Researcher: The target is a carbon storage regulator from Pirellula sp. SH-Sr6A: MQDFQSPQHGGGVMLSLRRRVGQSIILVADEIRINLRLICRNGDEVLLQVSAVDDSAAGDGEIAAVVKRVRKESFLLKIGKIDVTIWVVNFNDQGVLLSFDAPPEVVIYRREITRSVAAGGSNGSSS

The starting binder is a nanobody: QVQLQESGGGLVQAGGSLRLSCAASGNTRGIKDYGWYRQAPGKEREFVAAILVGDVKIYADSVKGRFTISRDNAKNTVYLQMNSLKPEDTAVYYCASDANKYWGQGTQVTVSS

How does it sit?

Modeller: Every structure and outcome here is computed, with nothing measured in an assay. Numbering is sequential along each chain. Binder K57 and Y59, in CDR2, pair backbones with target strand residues K78 and L76. Binder I58 and framework F47 meet target V50, F75 and V67, while CDR1 rests on target loop residue I63.

Researcher: Take K to R at position 57 and I to T at 58, where isoleucine packs against target V50 and F75. Is that a stronger partner?

Modeller: No, a far weaker one is predicted. The backbone pairing survives, and T58 hydrogen-bonds to target L76 and touches L77, but leaves V50 and F75. A small polar residue probably suits that hydrophobic patch poorly.

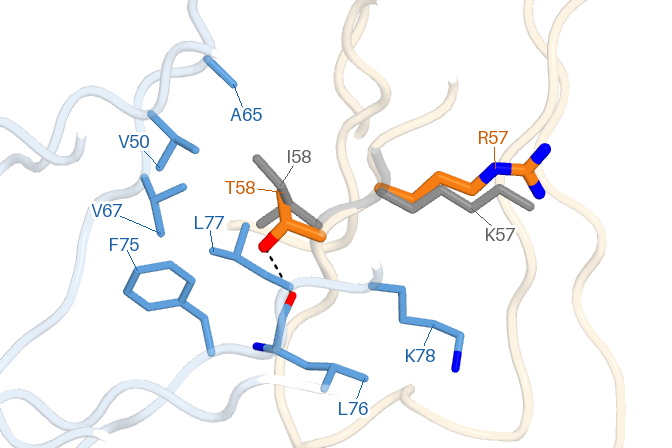
K to R at 57 and I to T at 58 near target V50, F75 and K78, with old side chains gray, new ones orange and the target blue. Only one of the repeated predictions is pictured each time, with dashes for its possible hydrogen bonds; the text goes by what most predictions agree on, which may be fewer bonds.

Researcher: Binder L52 and V53 both touch target A52. Is L to K at 52 with V to Y at 53 better or worse?

Modeller: Far worse, by prediction. No reliable pose emerges, so contacts cannot explain it.

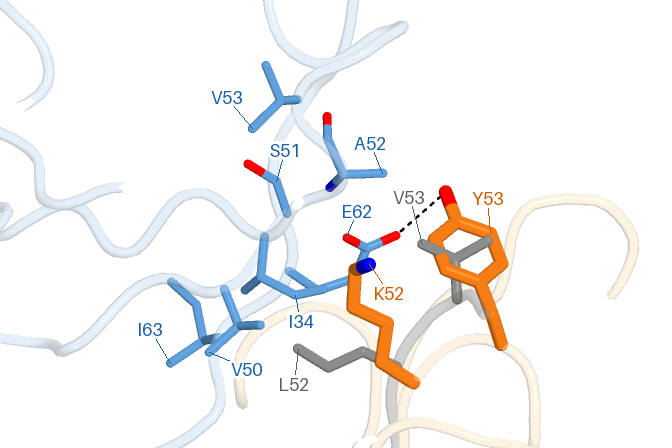
L to K at 52 and V to Y at 53 near target A52.

Researcher: Binder G54 grazes target I32 and D54, and CDR3's A99 grazes target A64. With G to A at 54 and A to W at 99, which way does binding move?

Modeller: It is expected to stay flat. A54 meets target I32, and W99 covers target Q49 and E62 through A64. Extra contact need not bring a gain.

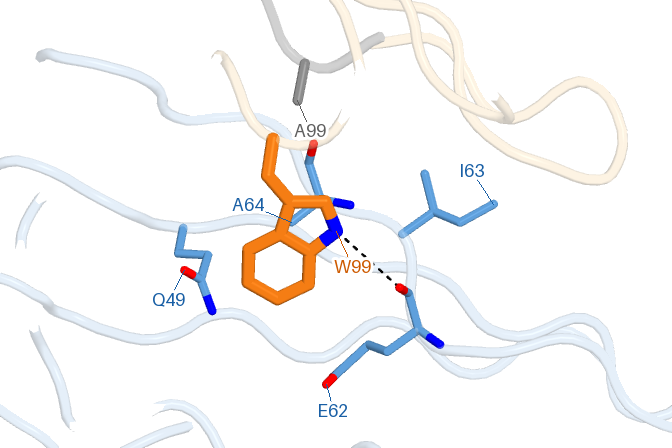
A to W at 99 near target Q49, E62, I63 and A64.

Researcher: Binder V56 touches target I34, and K57 pairs with target K78. Is V to F at 56 with K to Q at 57 favourable?

Modeller: No, it is modelled as strongly unfavourable. F56 also reaches target V50, A52 and I79, but CDR1 loses target I63. The ring may be displacing the binder.

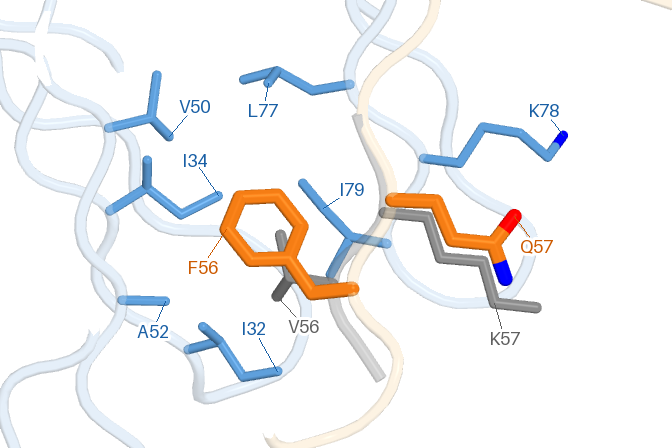
V to F at 56 and K to Q at 57 near target I34 and K78.

Researcher: True or false: G to V at 54, beside target I32, with I to N at 58, on target V50 and F75, changes little.

Modeller: False; predicted binding deteriorates sharply, with no trustworthy pose. A polar residue at 58 is again a suspect, though not tested alone.

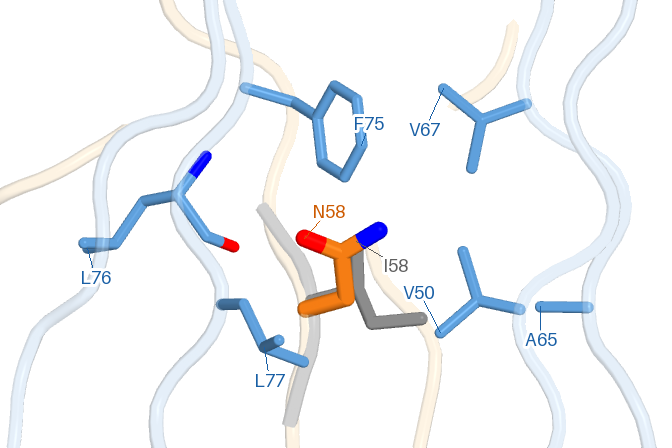
I to N at 58, overlaid on the parent's pose near target V50 and F75.

Researcher: Does G to Y at 54, by target I32, with K to L at 57, opposite target K78, make a stronger partner?

Modeller: Yes, a stronger one is predicted, and it becomes the parent. Y54 lies against target I32, V53 and D54, while L57 keeps the pairing and packs on K78. Covering hydrophobic surface and removing a charge beside lysine could both help.

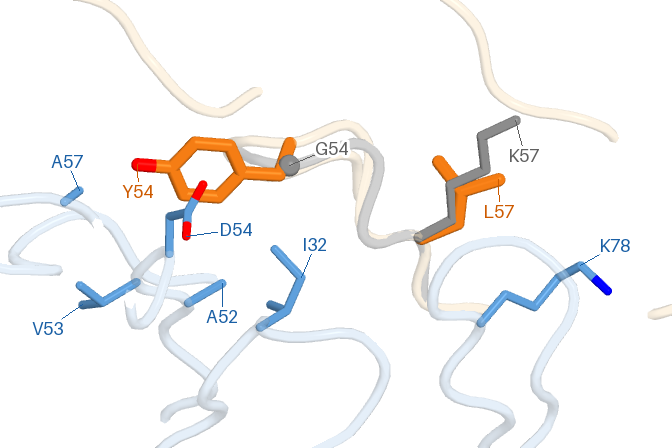
G to Y at 54 and K to L at 57 near target I32, D54 and K78.

Researcher: With L57 on target K78 and I58 on target V50 and F75, is L to Q at 57 plus I to V at 58 better or worse?

Modeller: Neither, in the prediction, so the parent stays. Q57 keeps the pairing and V58 keeps F75, which may be enough. This tolerance of glutamine points to F56 as the earlier problem.

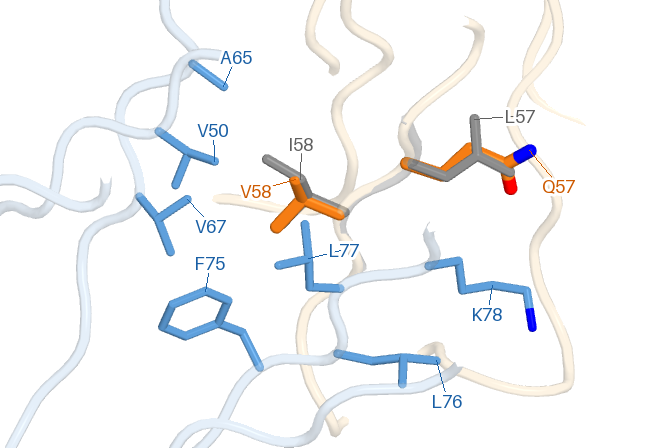
L to Q at 57 and I to V at 58 near target F75 and K78.

Researcher: CDR1's D33 touches target I63, and L57 target K78. Where would D to K at 33 and L to I at 57 send binding?

Modeller: Downward, by prediction. K33 still touches I63, while I57 loses the side-chain packing on K78. Either that or the charge reversal could be responsible.

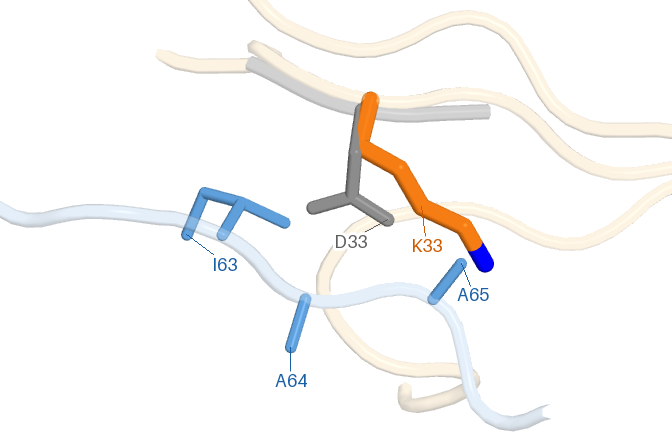
D to K at 33 near target I63, A64 and A65.

Researcher: Binder V53 touches target A52, and CDR3's N100 brushes target V66. Is V to P at 53 with N to L at 100 favourable?

Modeller: Yes, it is computed as favourable and becomes the parent. P53 meets target I63 and L100 packs on V66. Proline may stiffen CDR2, and leucine suits a hydrophobic neighbour, but their shares are unknown.

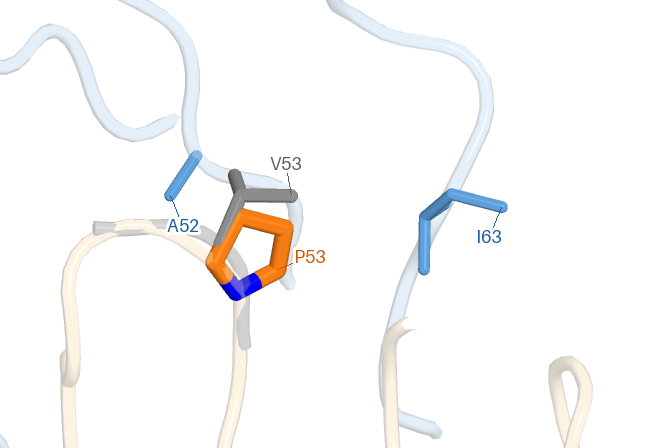
V to P at 53 near target A52 and I63.

Researcher: Y54 now covers target I32, A52, V53 and D54, and A99 skims target A64 and V66. True or false: Y to K at 54 with A to S at 99 changes little.

Modeller: False; modelled binding deteriorates. S99 hydrogen-bonds to the backbone of target A64, but K54 gives up target A52 and V53, probably for want of a broad ring.

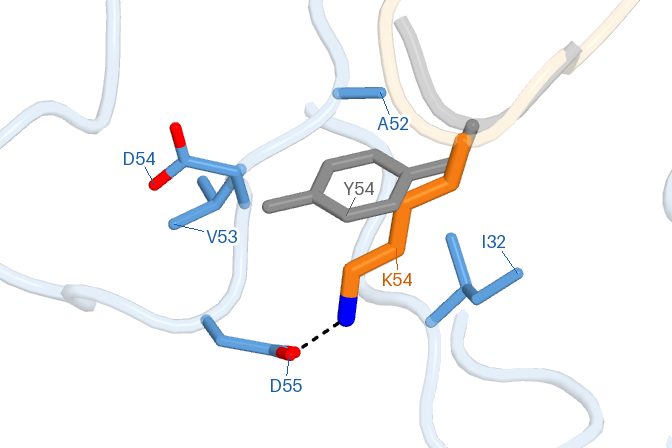
Y to K at 54 near target I32, A52, V53 and D54.

Researcher: Y54 also hydrogen-bonds to target D54's backbone, and L100 sits on target V66. Does Y to F at 54 with L to F at 100 give a stronger partner?

Modeller: No, an equivalent one is predicted. Both keep their packing, so the lost hydrogen bond seems dispensable.

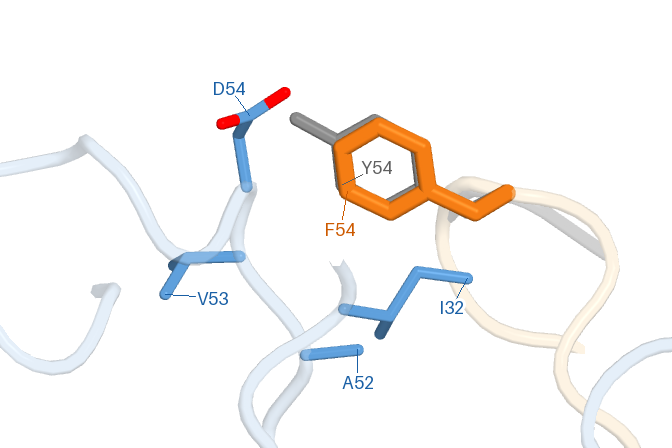
Y to F at 54 near target I32, A52, V53 and D54.

Researcher: Is Y to Q at 54, on that same patch, with L to V at 57, opposite target K78, better or worse?

Modeller: Worse; expected binding drops. V57 packs on K78, but Q54 retains only target I32, again suggesting that the ring matters.

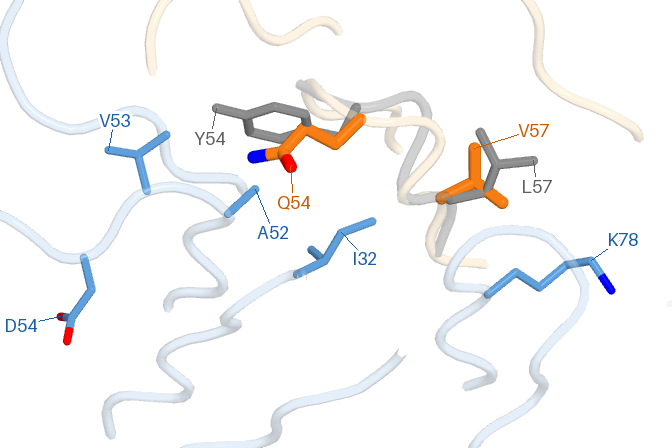
Y to Q at 54 and L to V at 57 near target I32 and K78.

Researcher: I58 touches target V50, V67 and F75, and Y59 lies over target L76 and K78. Where would I to V at 58 and Y to K at 59 take binding?

Modeller: Downward, in the model. V58 keeps only F75, and K59 pairs backbones but loses the packing. Valine was tolerated earlier, so the lysine, close to target K78, is the likelier cause.

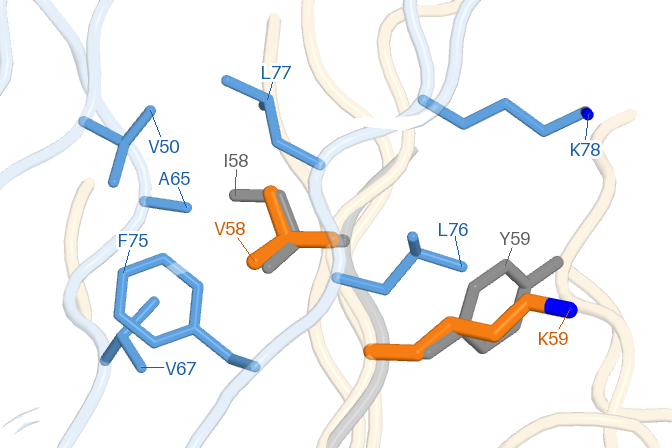
I to V at 58 and Y to K at 59 near target F75, L76 and K78.

Researcher: CDR1's G30 hardly reaches target I63, and A99 skims target A64 and V66. Is G to Y at 30 with A to G at 99 favourable?

Modeller: It is predicted to be neutral. Both stay at the fringe, where side chains seem to matter little.

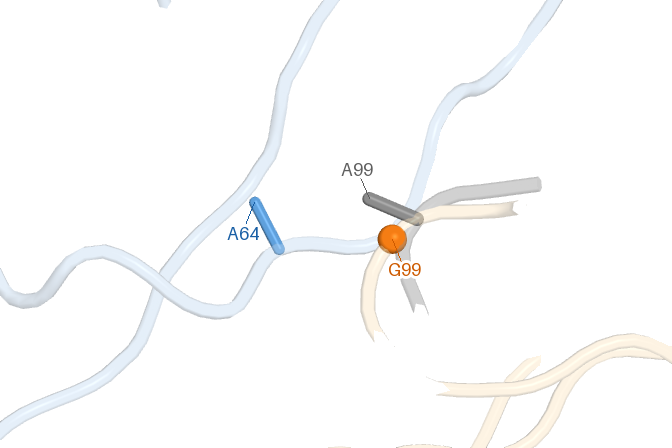
A to G at 99 near target A64.

Researcher: True or false: Y to W at 54, on the target's I32 patch, with L to W at 57, opposite target K78, changes little.

Modeller: False; computed binding deteriorates. W54 trades target V53 for I63, and W57 packs on target K78 and G80. The added bulk may shift the loop, though the contacts give no clear cause.

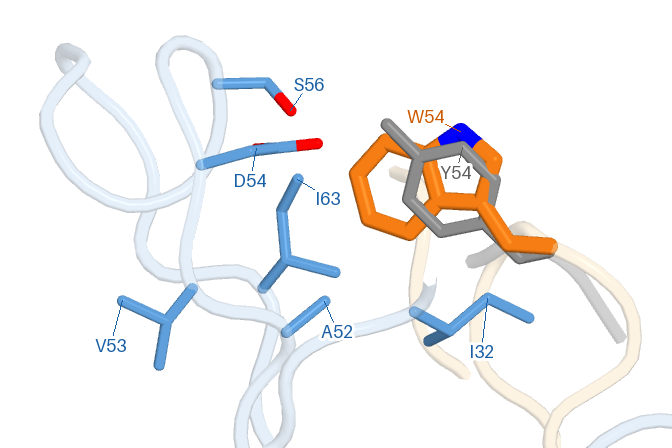
Y to W at 54 near target I32, A52, D54 and I63.

Researcher: P53 touches target I63, and Y59 target L76 and K78. Does P to Y at 53 with Y to H at 59 give a stronger partner?

Modeller: No, a much weaker one is predicted. Y53 only grazes target A52, H59 keeps just its backbone bond, and Y54 slips off target A52 and V53. Lost packing at both sites probably contributes.

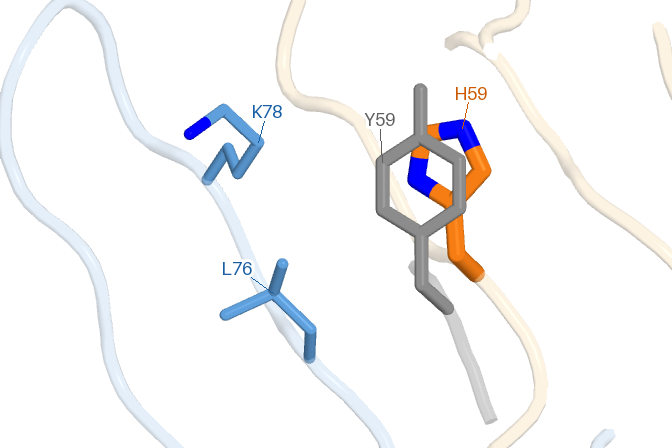
Y to H at 59 near target L76 and K78.

Researcher: Is Y to R at 54, beside target D54, with L to P at 100, on target V66, better or worse?

Modeller: Worse, by prediction. P100 still touches V66. R54 forms a salt bridge with target D54 but leaves A52 and V53, apparently a poor exchange.

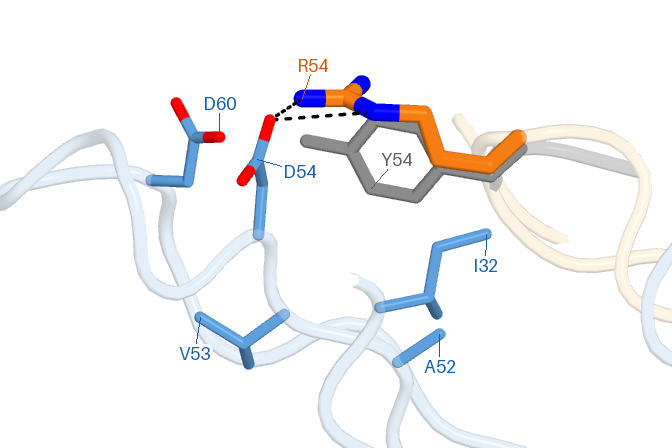
Y to R at 54 near target I32, A52, V53 and D54.

Researcher: And Y to R at 54, on the same patch, with A to S at 99, near target A64: which direction?

Modeller: Downward, as modelled. R54 holds only target I32, with no salt bridge, and S99 makes little contact. The missing ring is the likely common factor.

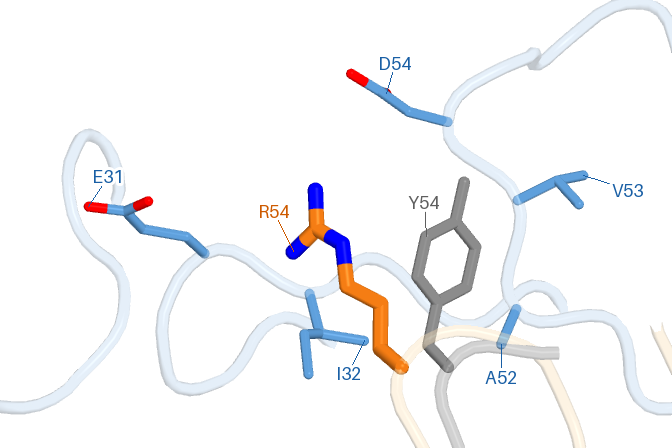
Y to R at 54 near target E31, I32 and D54.

Researcher: P53 rests on target I63, and L57 pairs with target K78. Is P to I at 53 with L to I at 57 favourable?

Modeller: No, it is predicted to be unfavourable. I53 adds target A52 and I57 keeps the pairing, but Y54 loses target V53. Proline may position that ring, although I57 also appeared in an earlier losing step.

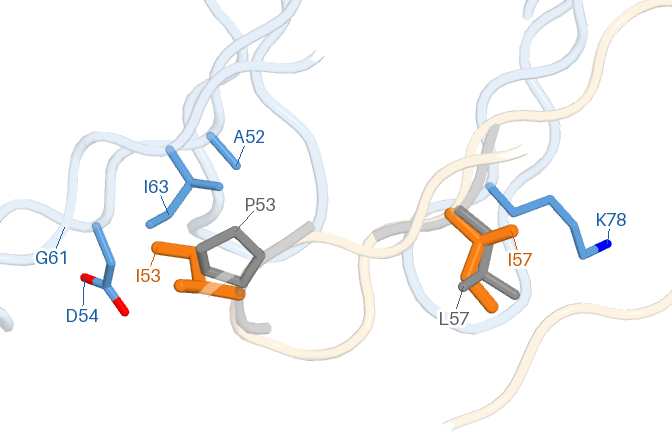
P to I at 53 and L to I at 57 near target A52, I63 and K78.

Researcher: Which design comes out best?

Modeller: The one with V to P at 53, G to Y at 54, K to L at 57 and N to L at 100, predicted to bind far better than the start: QVQLQESGGGLVQAGGSLRLSCAASGNTRGIKDYGWYRQAPGKEREFVAAILPYDVLIYADSVKGRFTISRDNAKNTVYLQMNSLKPEDTAVYYCASDALKYWGQGTQVTVSS

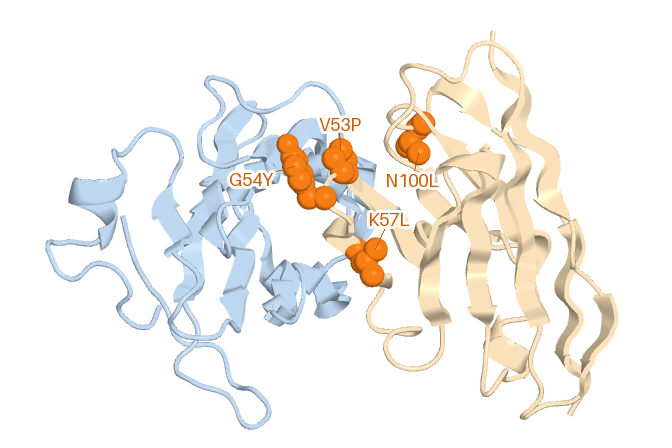
The final complex, with the target pale blue, the binder pale orange and mutated side chains as orange spheres.

Researcher: What does this target want?

Modeller: The predictions favour backbone pairing from binder 57 and 59 to target K78 and L76, surrounded by hydrophobic packing. On the binder, that means tyrosine or phenylalanine at 54 over target I32, A52 and V53, isoleucine or valine at 58 on target F75, and tyrosine at 59. They also favour proline at 53, a compact 56, leucine or perhaps glutamine at 57, and leucine or phenylalanine at 100 on target V66. They argue against polar residues at 58, flexible polar or charged ones at 54, lysine or histidine at 59, and extra bulk in CDR2, though every mutation was judged as part of a pair.